The target is an AtuA-like ferredoxin-fold domain-containing protein.

Target sequence: MSLPRPTPPRALRDLAHARSGDKGNRANVGVLAFDAEGYELLRAHLTPEALASFLKPLGIGEVRRYDLPHLHGFNFVIESGLSGGAGGSLRLDTQGKALAETVLNLPWPPPESARFKS

Starting nanobody, numbered sequentially along the chain: QVQLQESGGGLVQAGGSLRLSCAASGNISNIIFMGWYRQAPGKEREFVAGINLGIRTRYADSVKGRFTISRDNAKNTVYLQMNSLKPEDTAVYYCAVLKLDSDSPRGISEYWGQGTQVTVSS

Backbone model:
Amino acid sequence: MSLPRPTPPRALRDLAHARSGDKGNRANVGVLAFDAEGYELLRAHLTPEALASFLKPLGIGEVRRYDLPHLHGFNFVIESGLSGGAGGSLRLDTQGKALAETVLNLPWPPPESARFKS
Amino acid sequence: QVQLQESGGGLVQAGGSLRLSCAASGNISNIIFMGWYRQAPGKEREFVAGINLGIRTRYADSVKGRFTISRDNAKNTVYLQMNSLKPEDTAVYYCAVLKLDSDSPRGISEYWGQGTQVTVSS
Repeated sequence: MSLPRPTPPRALRDLAHARSGDKGNRANVGVLAFDAEGYELLRAHLTPEALASFLKPLGIGEVRRYDLPHLHGFNFVIESGLSGGAGGSLRLDTQGKALAETVLNLPWPPPESARFKS
Repeated sequence: QVQLQESGGGLVQAGGSLRLSCAASGNISNIIFMGWYRQAPGKEREFVAGINLGIRTRYADSVKGRFTISRDNAKNTVYLQMNSLKPEDTAVYYCAVLKLDSDSPRGISEYWGQGTQVTVSS
């Protein structure tokens, strides 16, 4: 039994691991799929727009996605939409590890990707 | 910045074993990948083995079952245990580290070791 597929994914954590880091007004979230199949699903559905929409309650600004194909993953660079630092909703100096955990809760498939049936 | 110190290369007979080490120092926070690449004369550098996020190991097909990668998180050191070595494994082996870096345009910085020679005689 080399490649079990026990249940459909319900959240990003079912397809990937993540790690986050931050400095000032910018955060990074590296999202690395478990395998090549997961990577292709992330590539197709985990868009900057889907992630930005999910993280909107945290007061983030622009999200950019950078492809890491040899790692089966992506790095997302996330700018603060507010002045960053203490008092902002995205507290990058101390919240970096928690951001990855939040991102892993993204529902799968993401709502934006489901609405984008074009 | 990250400094990488490789060791463990050398000359070994076919069927033998070697263990490579790569110790990372400097600004080692937020590493997302540590691993090994190799380059034989006249060939392109190729992936050998790596650890994503210190958790998920990956191997090139040519080394699966013979090579084992592991990491000592306390020492920020990755090891490559190479068993059942073949003359085709002869190459310079390079340690590589990728880390999150908010100052980089892509949010990623990559670092390479100087390389360590592995020679497998028949």

The effects described here, structures and outcomes alike, are a model's predictions and have not been measured.

What happens when the binder's Leu98 goes to Tyr and Arg106 to Lys? Both sit in CDR3. Leu98 packs on target Leu71, while Arg106 rests on target Tyr66 and hydrogen bonds through its backbone to target Asn75.

Result: The variant outperforms the start in silico and becomes the baseline. Lys106 keeps arginine's contacts. Tyr98 still meets Leu71 but also packs against and hydrogen bonds to target His70, so its ring and hydroxyl plausibly explain the gain, though neither mutation is tested alone.

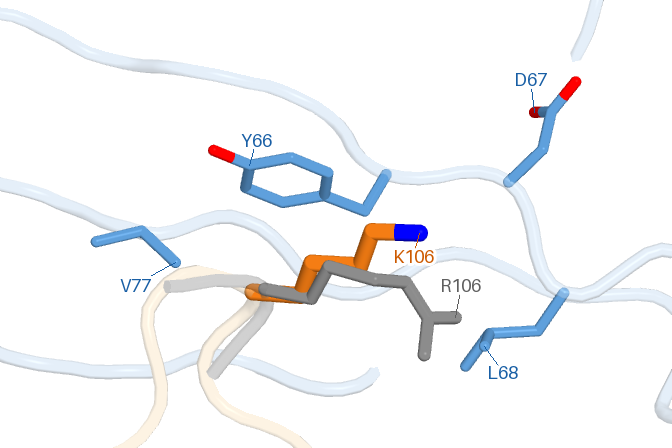
Arg106 to Lys near target Tyr66 and Leu68, with the old side chain gray, the new one orange and target residues blue. Throughout, dashed lines are the polar contacts of just the one model drawn; a bond that most other predictions lack is treated as absent in the text.

How does the binder fare with Tyr98 to Asp and Asp103 to Asn? Tyr98 lies against target His70 and Leu71, and Asp103, also in CDR3, forms a salt bridge with target Lys23.

Result: It is far less likely to bind, by the model, which cannot place it reliably. Losing the ring, neutralizing the salt bridge or both could be responsible. The baseline stays.

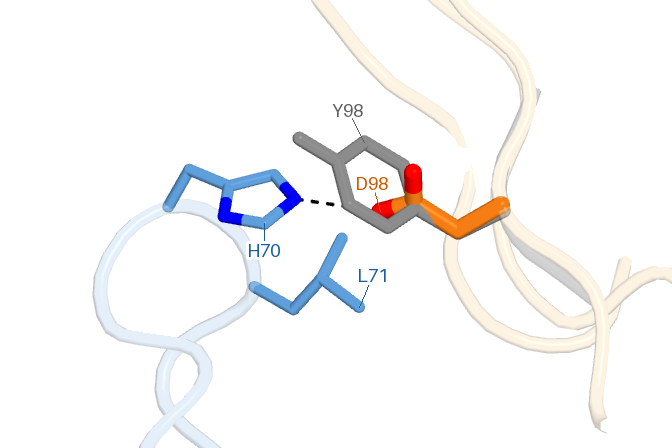
Tyr98 to Asp beside target His70 and Leu71.

What about Asn52 to His in CDR2, with Ser102 to Leu and Ser104 to Asn in CDR3? Asn52 touches target Leu32. Ser102 meets target Lys23 and hydrogen bonds to target Asn28, and both serines bond through their backbones to target Arg26.

Result: The modelled interaction gets stronger, and all three mutations carry forward. Leu102 keeps the backbone bond and spreads across target Asp22, Lys23, Arg26, Ala27, Asn28 and Val77. His52 adds target Leu71, while Asn104 only grazes Arg26. Elsewhere, binder Arg56 reaches target His17, and binder Gly107 gains a backbone bond to Asn28. Fuller packing probably outweighs the serines' lost bonds.

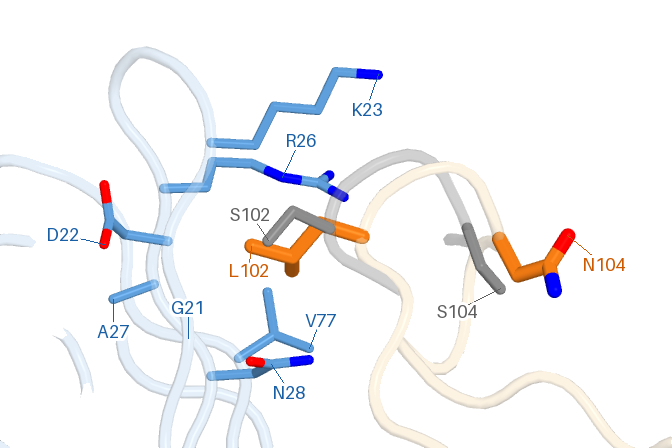
Ser102 to Leu and Ser104 to Asn near target Lys23, Arg26, Asn28 and Val77.

Do Ile31 to Val in CDR1 and Ile55 to Pro in CDR2 make a difference? Ile31 bonds through its backbone to target Arg19, and Ile55 just brushes target His17.

Result: The pair is predicted to stabilize the complex and joins the baseline. Val31 keeps the bond and Pro55 has no lasting hold on the target, so contacts do not explain the gain. Proline may stiffen the loop.

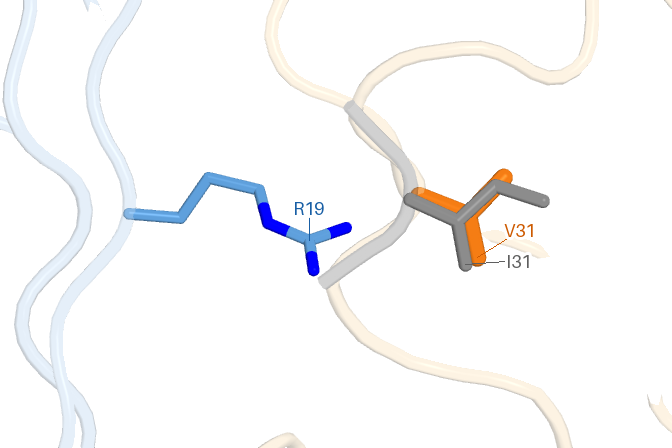
Ile31 to Val next to target Arg19.

What follows from Asn30 to Lys, Leu53 to Ile and Ile108 to Gln? Asn30 in CDR1 skims target Arg19 and Ser20. Leu53 in CDR2 packs on target His17, Ala18, Arg19 and Leu32, and Ile108 in CDR3 on target Leu68 and Asn75.

Result: The variant underperforms badly in silico and is dropped. Lys30 reaches target Gly21 and Gln108 hydrogen bonds to Asn75, but Ile53 loses Leu32, Gln108 loses Leu68, and binder His52 leaves target Leu71. The new contacts apparently cannot replace this hydrophobic packing.

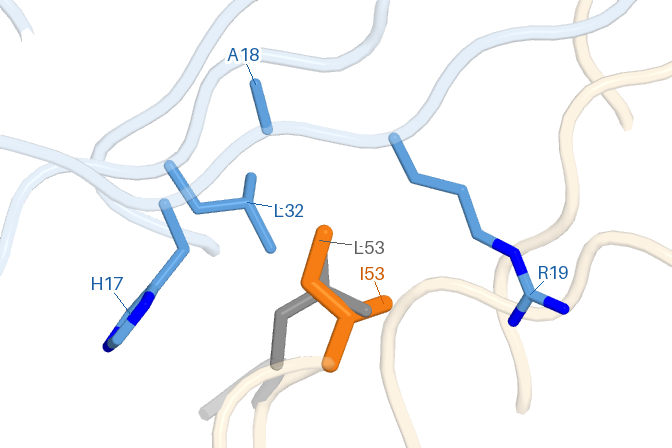
Leu53 to Ile among target His17, Ala18, Arg19 and Leu32.

How do Leu102 to Glu and Gly107 to Tyr play out? Leu102 covers target Asp22, Lys23 and Arg26 through Asn28. The backbone of Gly107 bonds to target Asn28 and Asn75.

Result: The modelled interaction gets much weaker, with no dependable binding mode, and the baseline holds. Glutamate may be repelled by Asp22, and tyrosine may be too bulky where the backbone runs so close to the target.

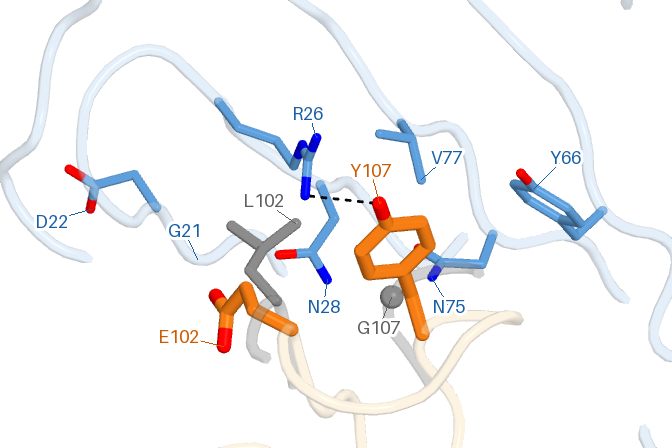
Leu102 to Glu and Gly107 to Tyr near target Asp22, Arg26, Asn28 and Asn75.

What if Phe33 goes to Val and Gly107 to Ala? Phe33 in CDR1 leans on target Leu71, and Gly107 makes its backbone bonds to target Asn28 and Asn75.

Result: These mutations are predicted to destabilize the complex severely, leaving its arrangement uncertain, and neither is kept. Valine may fall short of Leu71, or even a methyl group may crowd position 107.

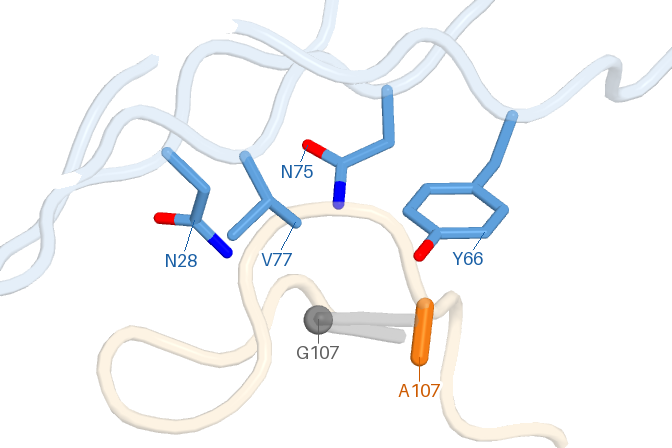
Gly107 to Ala, laid onto the baseline's pose, near target Asn28, Tyr66 and Asn75.

Where do Arg56 to Leu and Lys106 to Gln lead? Arg56 in CDR2 packs on target His17 and Phe34 and hydrogen bonds to His17. Lys106 lies on target Tyr66, its backbone bonded to target Asn75.

Result: This design is less likely to bind, by the model, and is set aside. Gln106 preserves lysine's contacts, and Leu56 keeps the packing but loses the hydrogen bond. That loss may matter, as may removing positive charges beside aromatic rings.

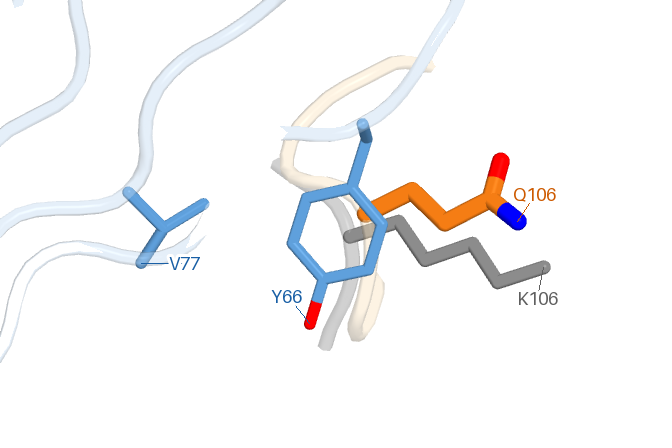
Lys106 to Gln near target Tyr66 and Val77.

What is the effect of Tyr98 to Leu with Leu100 to Val? Tyr98 engages target His70 and Leu71, while Leu100 in CDR3 sits on target Arg19, Ser20 and Asn28.

Result: In silico the variant underperforms by a wide margin and has no trustworthy placement, so the baseline remains. Leucine cannot make tyrosine's hydrogen bond, and the shorter valine may leave a gap.

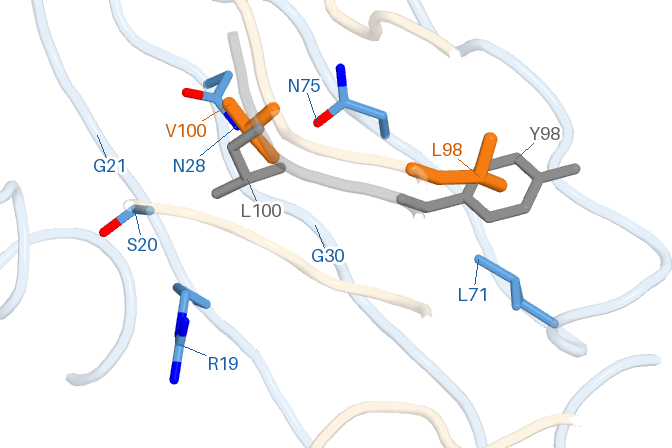
Leu100 to Val and Tyr98 to Leu near target Arg19, Ser20, Asn28 and Leu71.

How does CDR3 respond to Leu102 to Gly and Asp103 to Pro? Leu102 packs around target Arg26 and Asn28, and Asp103 pairs with target Lys23.

Result: Binding becomes far less likely by the model, which finds no convincing fit, and the variant is discarded. Stripping away the leucine side chain and the salt bridge probably loosens the loop's grip, and both new residues could reshape its backbone.

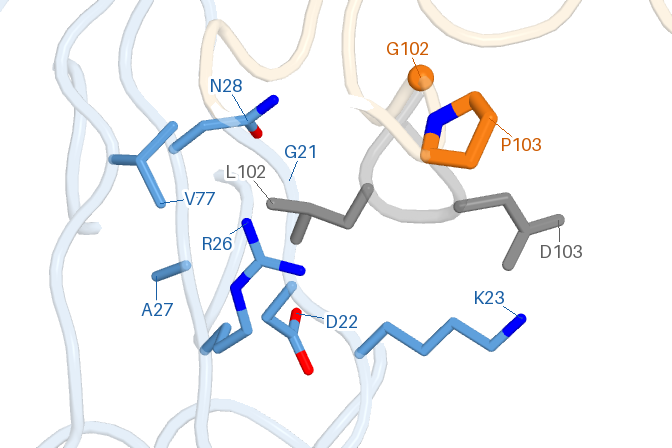
Leu102 to Gly and Asp103 to Pro, laid onto the baseline's pose, near target Lys23, Arg26 and Asn28.

What comes of Leu102 to Met and Lys106 to His? Leu102 occupies its patch around target Arg26 and Asn28, and Lys106 contacts target Tyr66 and Asn75.

Result: The modelled interaction weakens sharply, the docking is uncertain, and the baseline stands. Methionine is hydrophobic but lacks leucine's branched shape, and histidine may lie less well along Tyr66.

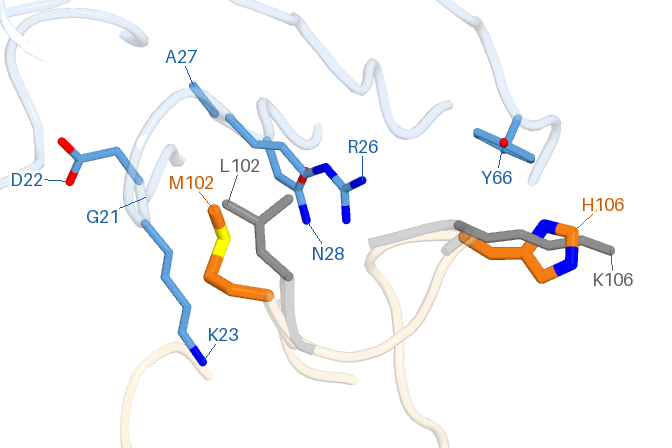
Leu102 to Met and Lys106 to His near target Lys23, Arg26, Asn28 and Tyr66.

And Asn30 to Glu combined with Tyr98 to Leu? Asn30 has only a glancing contact with target Arg19 and Ser20, while Tyr98 packs on target His70 and Leu71 and bonds to His70.

Result: The pair is predicted to destabilize the complex greatly, with no clear docked position, and is not kept. Reverting Tyr98 has now accompanied a large drop twice, suggesting that the His70 contact matters. Still, the starting design docks with Leu98, so the partner mutations may share the blame.

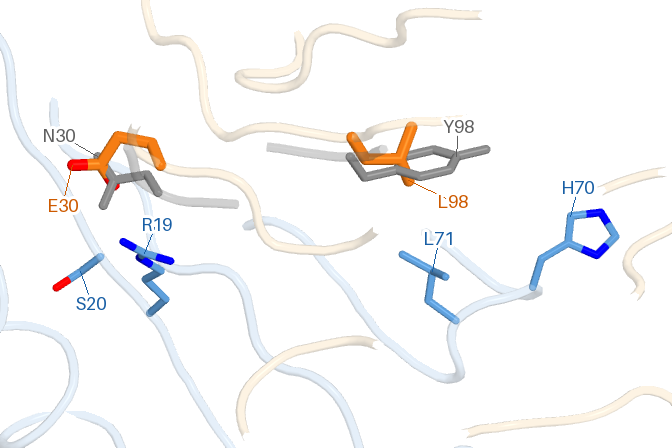
Asn30 to Glu and Tyr98 to Leu near target Arg19, Ser20, His70 and Leu71.

What do Asn30 to Gly, Arg56 to Lys and Leu102 to Met do together? Asn30 sits at the edge of target Arg19 and Ser20, Arg56 holds target His17 and Phe34, and Leu102 packs around target Arg26 and Asn28.

Result: The design falls far short of the baseline in silico, lacks a credible pose and is dropped. Met102 is a suspect, since both variants carrying it fare this way, but it is never tested alone.

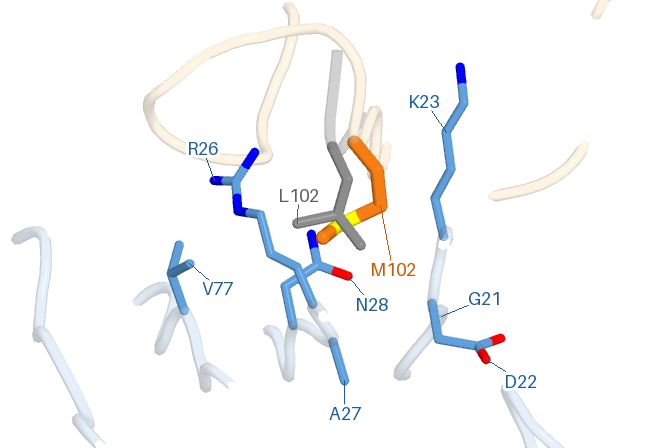
Leu102 to Met among target Asp22, Lys23, Arg26, Asn28 and Val77.

How about Gly54 to Tyr, Leu100 to Asn and Leu102 to Tyr? Gly54 in CDR2 hardly reaches target His17. Leu100 rests on target Arg19, Ser20 and Asn28, and Leu102 on the neighboring patch around target Arg26.

Result: The model rates the variant much less likely to bind and cannot settle its position, so the baseline is unchanged. Asparagine gives up a hydrophobic surface, and either tyrosine could be too large for its site.

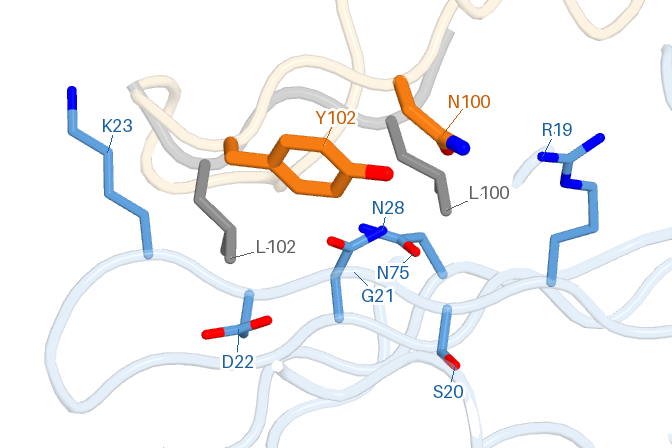
Leu102 to Tyr and Leu100 to Asn near target Arg19, Ser20, Lys23 and Asn28.

What changes with His52 to Lys and Lys99 to Arg? His52 packs on target Leu32 and Leu71, while Lys99 in CDR3 makes no consistent contact with the target.

Result: The modelled interaction gets stronger, making this the new baseline. Lys52 retains the packing and adds hydrogen bonds to the backbones of target Ala33 and Leu71, although binder Arg56 no longer packs on target His17. Arg99 forms no stable contact either. Lysine probably suits position 52 because its carbon chain lies against the leucines while its amino group reaches backbone carbonyls.

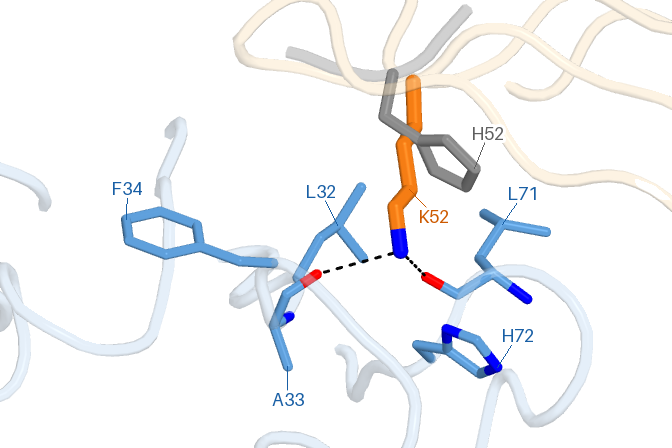
His52 to Lys among target Leu32, Ala33, Phe34 and Leu71.

How does CDR2 take Gly54 to Asn and Arg58 to Leu? Gly54 lightly touches target His17. Arg58 hydrogen bonds to the backbone of target His70, and both bonds to and packs on target His72.

Result: The variant underperforms in silico and is not adopted. Asn54 packs on His17 and binder Arg56 bonds to it, but Leu58 scarcely meets His70 or His72. Losing arginine's reach and hydrogen bonds probably costs more than those contacts return.

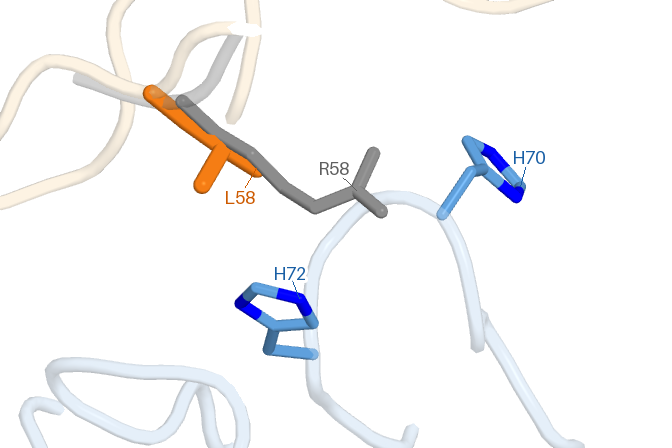
Arg58 to Leu beside target His70 and His72.

The best design overall comes from the His52 to Lys and Lys99 to Arg trial. It far outperforms the start in silico, with a confidently predicted interface, and differs from it by Val31, Lys52, Pro55, Tyr98, Arg99, Leu102, Asn104 and Lys106.

Final sequence: QVQLQESGGGLVQAGGSLRLSCAASGNISNVIFMGWYRQAPGKEREFVAGIKLGPRTRYADSVKGRFTISRDNAKNTVYLQMNSLKPEDTAVYYCAVYRLDLDNPKGISEYWGQGTQVTVSS

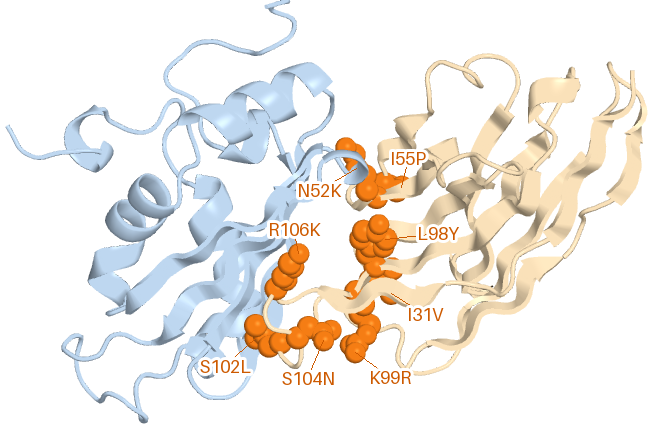
The whole final complex, with the target pale blue, the binder pale orange and side chains that differ from the start as orange spheres.

So what does this target want? Mutations came in groups, so preferences at single positions are inferences. Around target His70 and Leu71, the predictions favor aromatic binder residues, Phe33 and Tyr98, supported by Ile32 and the framework's Tyr37. Nearby they favor long hydrogen bond donors: Lys52 toward the backbones of target Ala33 and Leu71, and Arg58 toward target His70 and His72.

On the target's strands, they favor leucine at binder positions 53, 100 and 102, with Ile108 against target Leu68. They also favor binder Asp103 opposite target Lys23, Arg56 on target Phe34, Lys106 on target Tyr66, and a compact Gly107 whose backbone bonds to target Asn28 and Asn75.

The predictions argue against adding a side chain at 107, removing the ring at 33 or 98, or trading hydrophobic packing for polar contacts. Even conservative replacements for the leucines appear only in designs predicted to be far weaker, which suggests that shape matters here as much as hydrophobicity.